The starting design is a 69-residue minibinder of three helices, set against the tyrosine recombinase XerC from Mycobacteriales, possibly just one domain of that protein. Every structure and binding outcome here is a computed prediction, and none comes from an assay.

Target sequence: MTGDRYPDQQMPFAEPLPPQWQRFADLREDLLLNYSYNTARAYWNDLDEWFRWAVERDKDVLRLTEKDKKQYVALLRRRKYSESTIRRRTVTLRLLYRIKKNGRKNG

Starting binder sequence: MREREERRRELSGLIYDSLYEFLRRHLSGEEAEEIFERFRSRTANLPFPEALRRFLQVVAAIIRRRRRR

Here is the predicted structure of the unmutated complex.
């Protein structure tokens, strides 16, 4: 116990997790367990970037509209990401949403 | 069932690697190490989904802090 905690983040583990983040974590696991490690690692990174962007914009990563997705893609293009990277990130989110649609049946 | 458990163990490394990289990008080295070690300590015995939930909480909290300040 020291006094060197962050003032704004003094107990990041103390609050209950929002239900949508619980669901995102479960869906992310369900998706990634279907792939080899190298593929799962790439999809993990894609989903992590979508989550960070969504949180930054006060959006729920599980409820992004088509307009939201176009905004993220436009950002990636401005930052000079390759089209293949942009395509893979978009595919990864689509795969997650497909599992979300069927999530109760898978688990 | 054994296949899924082994893959969960492999994926657990991604949680810690991703968090450490994120913390180092957004915080001083001392702050990043402190939060990372606290995270590791508190998640060491948790199932993968619970550790992932905590990872998301830490990431989101830091993003929201930096946005507001």
């Amino acid at each position: 116990m020291t006094g060197d905690r962050y003032p704004d983040q003094q107990m990041p583990f103390a609050e209950p997790l929002p239900p949508q983040w619980q669901r995102f974590a479960d869906l992310r696991e369900d998706l990634l367990l279907n792939y080899s490690y190298n593929t799962a690692r790439a999809y993990w990174n894609d989903l992590d970037e979508w989550f960070r962007w969504a949180v930054e914009r006060d959006k729920d990563v599980l409820r992004l509209t088509e307009k939201d997705k176009k905004q993220y893609v436009a950002l990636l293009r401005r930052r000079k990401y390759s089209e293949s990277t942009i395509r893979r990130r978009t595919v990864t989110l689509r795969l997650l949403y497909r599992i979300k649609k069927n999530g109760r049946k898978n688990g | 069932m054994r296949e899924r458990e082994e893959r969960r163990r492999e994926l657990s490394g991604l949680i810690y690697d991703s968090l450490y990289e994120f913390l180092r990008r957004h915080l001083s080295g001392e702050e990043a190490e402190e939060i990372f070690e606290r995270f590791r300590s508190r998640t060491a015995n948790l199932p993968f989904p619970e550790a992932l939930r905590r990872f998301l909480q830490v990431v989101a909290a830091i993003i929201r802090r930096r946005r507001r300040r």

The binder's first helix lies along the target's Leu33, Tyr37, Arg41 and Trp44. Its second helix meets Tyr6 and Phe13, in the loop that begins the target chain. Its third runs from that loop across a helical surface that includes the target's Trp21, Ala25, Asp48, Phe51 and Val55. Each variant changes one binder residue and is compared with the baseline, the best design up to that point.

Where valine 58 is changed to alanine, the binder's predicted affinity climbs. This third-helix position rests on the target's Pro12 and Phe13, and alanine keeps both contacts with less bulk, which may let the loop settle closer. The binder's Ile62 now reaches Pro12, and its Arg7 and Arg38 gain hydrogen bonds to the target backbone, although Gln57 loses one and Arg67 loses its salt bridge to the target's Asp58. Ala58 joins the baseline.

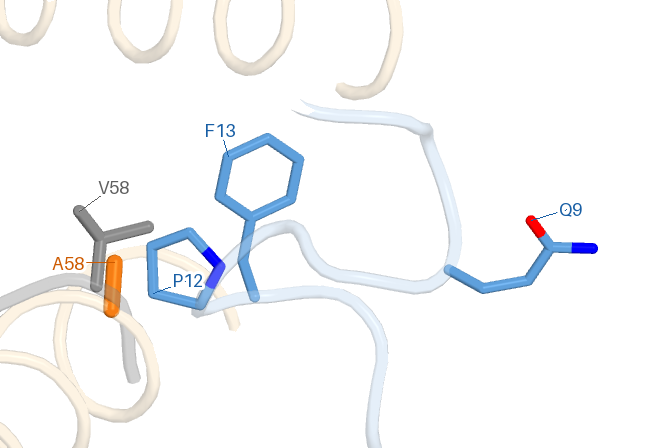
Valine 58 to alanine, with the old side chain in gray, the new one in orange and the target's Gln9, Pro12 and Phe13 in blue. The close-ups each come from a single predicted structure, whose polar contacts are dashed; the discussion ignores those that don't recur across predictions.

Once arginine 64 becomes serine, the binder is expected to grip the target far more loosely than the baseline does. Arginine, late in the third helix, lies against the target's Trp21, and its long, flat-tipped side chain suits an aromatic ring. Serine appears too short for that job and only grazes the target's Val55. The binder's Arg67 regains its salt bridge, but this does not compensate, so Arg64 stays.

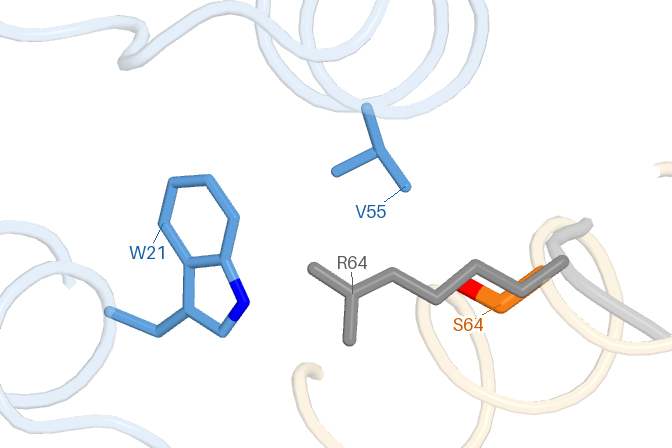
Arginine 64 to serine, beside the target's Trp21 and Val55.

Changing alanine 61 to threonine renders the binder more potent at binding the target, by prediction. Both residues sit against the target's Pro12 from the third helix, but threonine adds a hydrogen bond to that residue's backbone. Loops often leave backbone groups free for a partner, and a small hydroxyl-bearing side chain plausibly takes advantage of one here. The salt bridge from the binder's Arg67 to the target's Asp58 also returns. Thr61 is carried forward alongside Ala58.

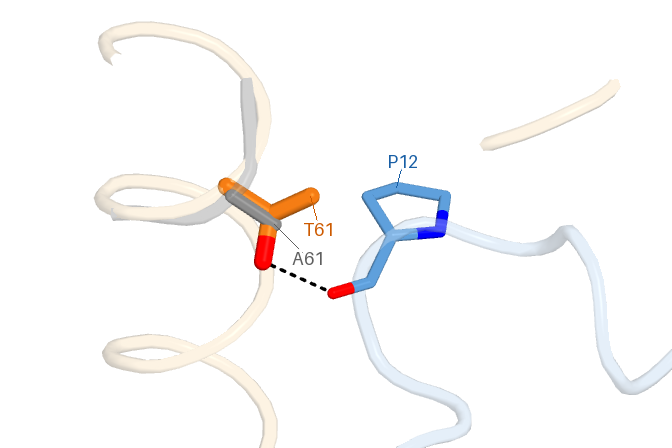
Alanine 61 to threonine, next to the target's Pro12.

In silico, changing aspartate 17 to glutamate should leave affinity for the target about where it is. Aspartate, on the first helix, has no consistent contact, whereas the longer glutamate forms a salt bridge with the target's Arg41. Charged groups give up favorable interactions with water when they pair, which may be why the new bridge earns so little. The baseline keeps Asp17.

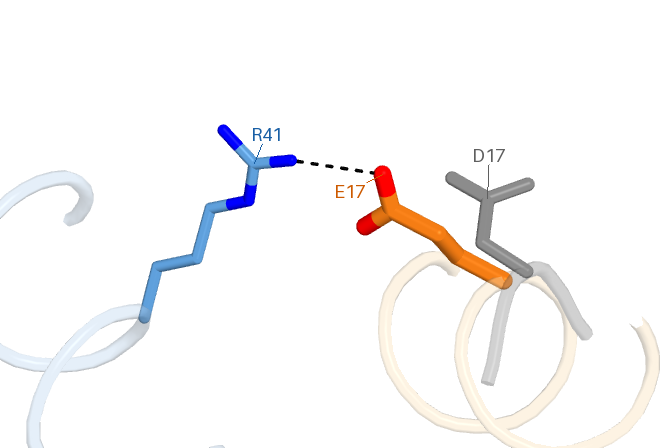
Aspartate 17 to glutamate, near the target's Arg41.

With arginine 53 changed to lysine, the modelled binder holds the target about as firmly. Arginine, on the third helix, touches the target's Leu17 and pairs with its Asp26. Lysine does both and also meets the target's Gln22 and Ala25. Either long, positive side chain seems to serve, and the change is not adopted.

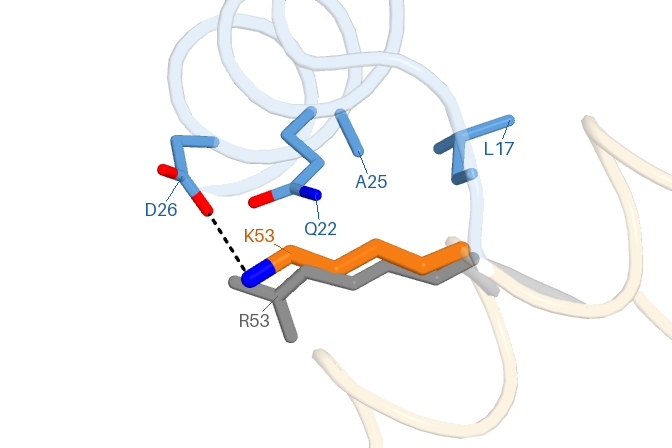
Arginine 53 to lysine, among the target's Leu17, Gln22, Ala25 and Asp26.

Where isoleucine 35 is changed to leucine, predicted affinity drops. From the second helix, isoleucine contacts the target's Met11 and Pro12. Leucine keeps these and adds the target's Tyr6, but the binder's Ala58 loses touch with Pro12. The two side chains are the same size and branch differently, so leucine may nudge the loop out of its fit against the third helix. Ile35 remains.

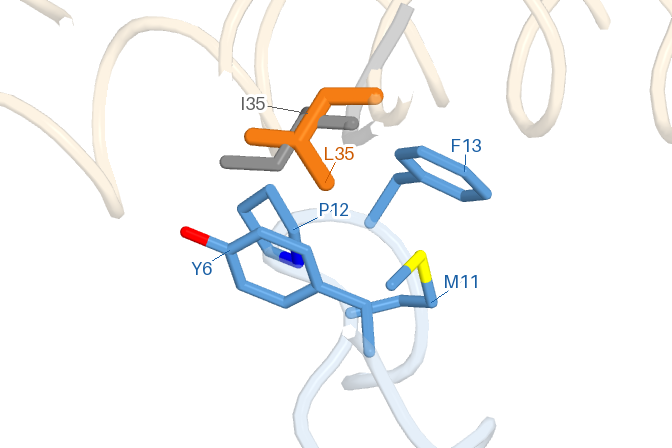
Isoleucine 35 to leucine, with the target's Tyr6, Met11, Pro12 and Phe13.

Once arginine 53 becomes tyrosine, the binder is predicted to grip the target much more loosely than the baseline does. No reliable bound arrangement emerges, so the new contacts are unknown. Tyrosine cannot form the salt bridge with the target's Asp26 that arginine and lysine both make, and its rigid ring may fit poorly beside the target's Leu17. Arg53 is retained.

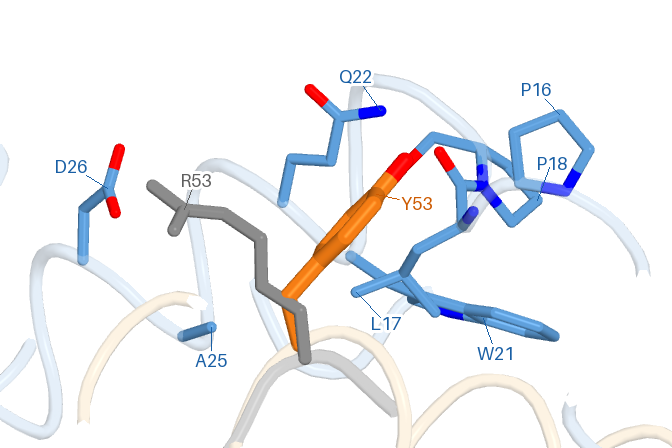
Arginine 53 to tyrosine, overlaid on the baseline's pose near the target's Leu17, Trp21, Gln22 and Asp26.

Changing leucine 52 to arginine renders the binder far less potent in the computed comparison. Leucine, on the third helix, nestles against the target's Ala25, Arg28 and Trp44. Arginine gives up the latter two, hydrogen bonds to the Ala25 backbone and pairs with the target's Asp26 and Glu29. Meanwhile, the binder's Ser18 loses its hydrogen bond to Trp44, its Arg42 loses a salt bridge to Asp8, and its Phe48 leaves Glu29. The new polar links apparently cannot replace snug nonpolar packing, and Leu52 stays.

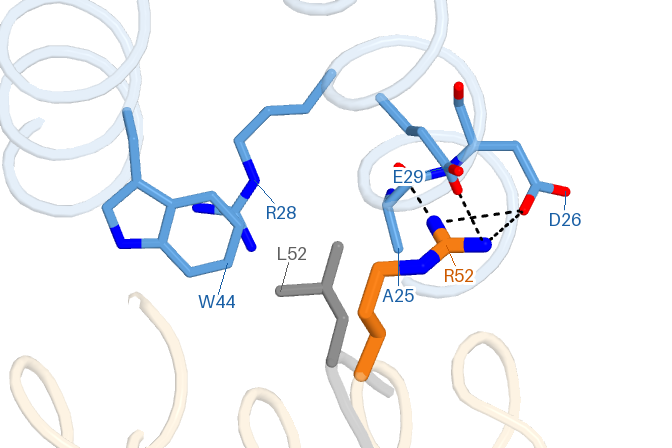
Leucine 52 to arginine, with the target's Ala25, Asp26, Arg28, Glu29 and Trp44.

In silico, changing isoleucine 63 to phenylalanine should sharply lower affinity for the target. Isoleucine fits against the target's Arg52, Val55 and Glu56, toward the end of the third helix. The variant cannot be placed on the target with confidence, so any explanation is tentative, but an aromatic ring may be the wrong size or shape for this spot. The baseline keeps Ile63.

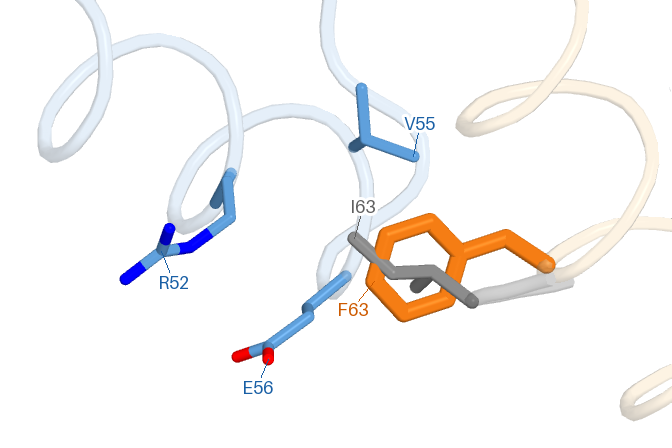
Isoleucine 63 to phenylalanine, by the target's Arg52, Val55 and Glu56.

With glutamate 10 changed to isoleucine, the binder is expected to hold the target far less firmly. Both residues lie against the target's Tyr37 from the first helix, and the only other difference is an added hydrogen bond from the binder's Arg67 to the backbone of the target's Val55. The contacts do not account for the loss. Glu10 is kept.

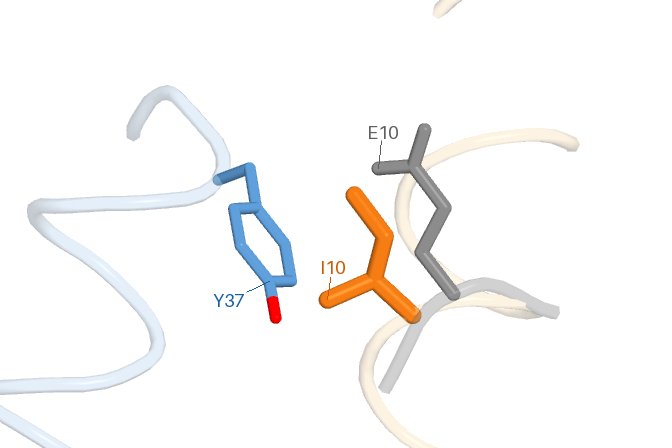
Glutamate 10 to isoleucine, against the target's Tyr37.

Where phenylalanine 55 is changed to tyrosine, computed affinity rises. The ring, in the middle of the third helix, still rests on the target's Trp44 and Asp48, while the new hydroxyl forms hydrogen bonds with the target's Asp48 and Arg52. A hydroxyl can both donate and accept, which probably suits this pair of opposite charges. Farther away, the binder's Glu31 and Glu34 gain hydrogen bonds to the target's Tyr6, and its Leu11 loses contact with Leu32. Tyr55 joins Ala58 and Thr61 in the baseline.

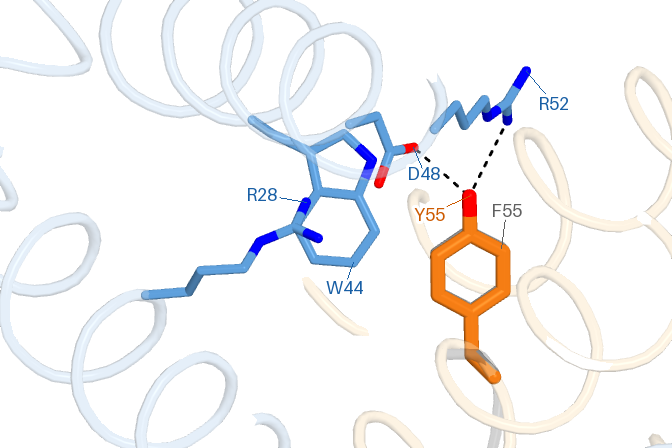
Phenylalanine 55 to tyrosine, among the target's Arg28, Trp44, Asp48 and Arg52.

Once glutamine 57 becomes leucine, the binder should, by prediction, grip the target about as tightly as the baseline does. This third-helix residue keeps its contacts with the target's Phe13 and Leu17 but lets go of Glu15. The binder's Arg53 gains a contact, its Leu56 loses one, and its Glu34 and Thr61 lose hydrogen bonds to the loop backbone. A greasier side chain between two nonpolar neighbors may offset those losses. Gln57 stays.

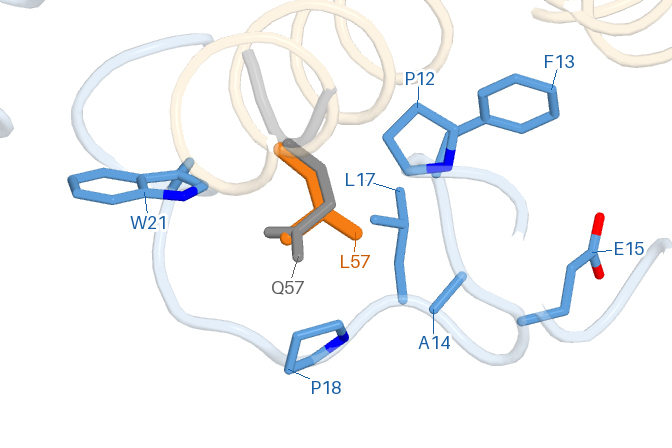
Glutamine 57 to leucine, near the target's Phe13, Glu15 and Leu17.

Changing tyrosine 55 to arginine renders the modelled binder much less potent at binding the target. Arginine still touches the target's Trp44 and forms a salt bridge with Asp48, but it loses the hydrogen bond to the target's Arg52 and brings a positive charge close to the target's Arg28. The first helix is disturbed too: the binder's Ile15 leaves Trp44, and its Ser18 merely touches that residue instead of hydrogen bonding. Repulsion and the missing ring likely both contribute, since phenylalanine and tyrosine are uncharged aromatics. Tyr55 remains.

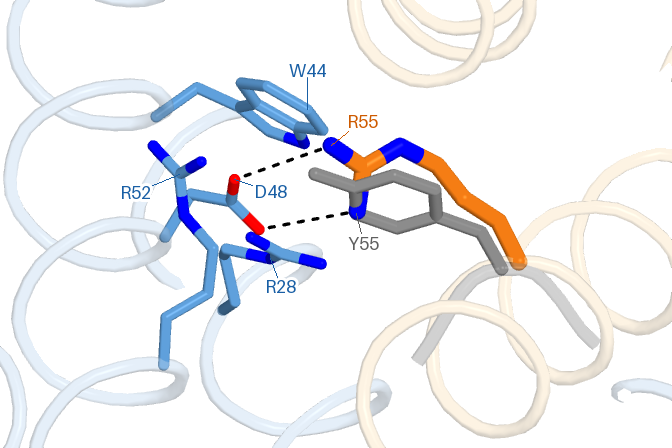
Tyrosine 55 to arginine, with the target's Arg28, Trp44, Asp48 and Arg52.

In silico, changing arginine 67 to lysine should not noticeably alter affinity for the target. At the tip of the third helix, lysine preserves the salt bridge to the target's Asp58, as well as the packing and backbone hydrogen bond with Glu56. Only the hydrogen bond to the target's Val55 backbone disappears, and it seems dispensable. The baseline keeps Arg67.

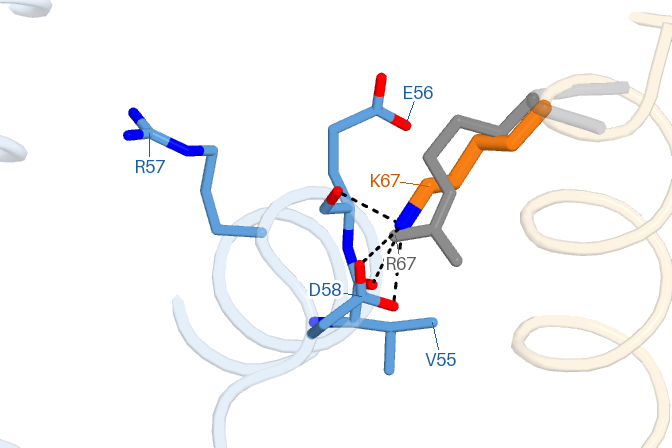
Arginine 67 to lysine, beside the target's Val55, Glu56 and Asp58.

With isoleucine 63 changed to methionine, the binder is predicted to hold the target less firmly. Methionine maintains contact with the target's Val55 and Glu56 but misses its Arg52. Taken with the larger loss for phenylalanine, this suggests that being nonpolar is not enough here and that isoleucine's compact, branched shape matters. Ile63 is retained.

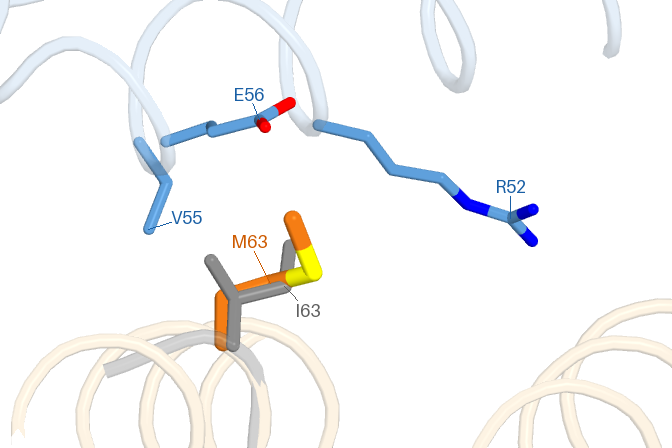
Isoleucine 63 to methionine, with the target's Arg52, Val55 and Glu56.

Where glutamate 34 is changed to arginine, predicted affinity is essentially preserved. Glutamate, on the second helix, touches the target's Arg5 and Tyr6 and hydrogen bonds to their backbone. Arginine keeps the Tyr6 bond and pairs with the target's Asp4 and Asp8 instead of meeting Arg5. The binder's Glu31, Arg38 and Arg54 also reshuffle their loop contacts. Since this stretch of the target carries both charges, it may simply trade one set of partners for another. Glu34 stays.

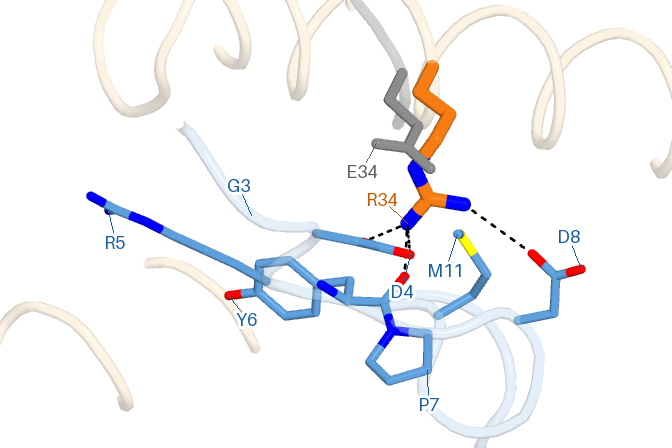
Glutamate 34 to arginine, along the target's Asp4, Arg5, Tyr6 and Asp8.

Once glutamate 34 becomes glutamine, the binder is expected to grip the target about as tightly as the baseline does. Glutamine only rests against the target's Tyr6, without the backbone hydrogen bonds. Negative, positive and neutral residues thus fare alike, implying that this position contributes little. The change is not adopted.

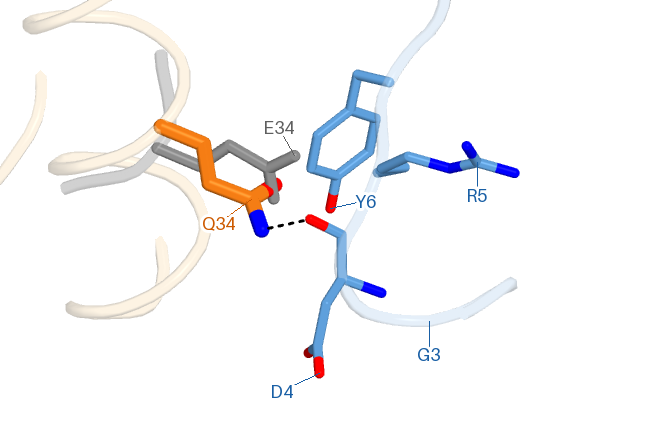
Glutamate 34 to glutamine, near the target's Arg5 and Tyr6.

Changing proline 49 to serine renders the binder neither more nor less potent in the prediction. Near the start of the third helix, either residue only brushes the target's Glu29, so there is probably little to gain or lose. The binder's Ser18 adds some packing against the target's Trp44, to no evident benefit. Pro49 is kept.

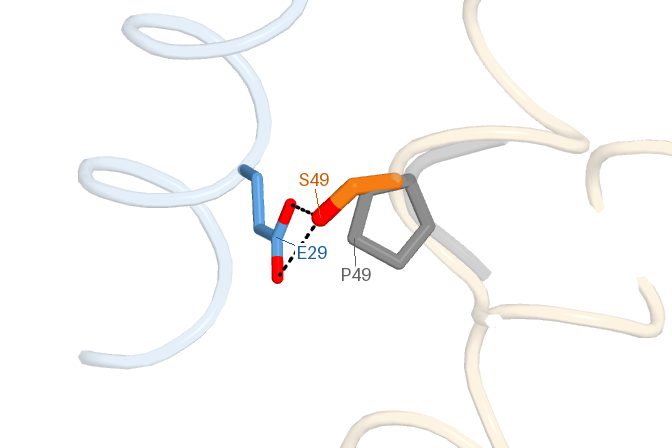
Proline 49 to serine, next to the target's Glu29.

The best design overall carries three changes: phenylalanine 55 to tyrosine, valine 58 to alanine and alanine 61 to threonine. Its predicted binding is far better than that of the starting design, and its interface is modelled with confidence.

Final binder sequence: MREREERRRELSGLIYDSLYEFLRRHLSGEEAEEIFERFRSRTANLPFPEALRRYLQAVATIIRRRRRR

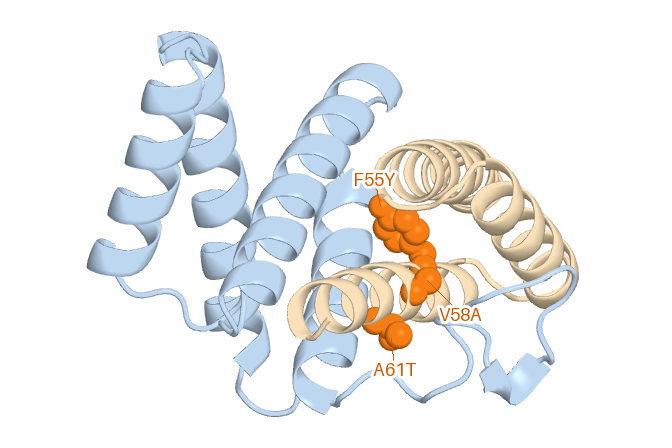
The final complex, with the target in pale blue, the binder in pale orange and the side chains that differ from the start as orange spheres.

Against this target, the predictions favor a closely fitted third helix. Along the target's loop at Pro12 and Phe13, they prefer a small alanine at binder position 58 and a threonine at 61 that can hydrogen bond to the backbone, with isoleucine at 35 supporting from the second helix. Against the target's helices, they favor nonpolar leucine at binder position 52, tyrosine at 55 to pack on Trp44 while linking Asp48 and Arg52, and branched isoleucine at 63. Binder position 53 does best with a long, positive side chain facing the target's Asp26, and position 64 with an arginine that reaches the target's Trp21. Glutamate is preferred to isoleucine at binder position 10, for reasons that remain unclear.

Binder positions 17, 34, 49, 57 and 67 tolerate the changes tried, but offer no predicted gain. The predictions argue against the aromatic rings tried at 53 and 63, a short side chain at 64, and even the similar-sized substitutes leucine at 35 and methionine at 63. They also disfavor arginine at 52 or 55, where new salt bridges come at the expense of packing around the target's Trp44.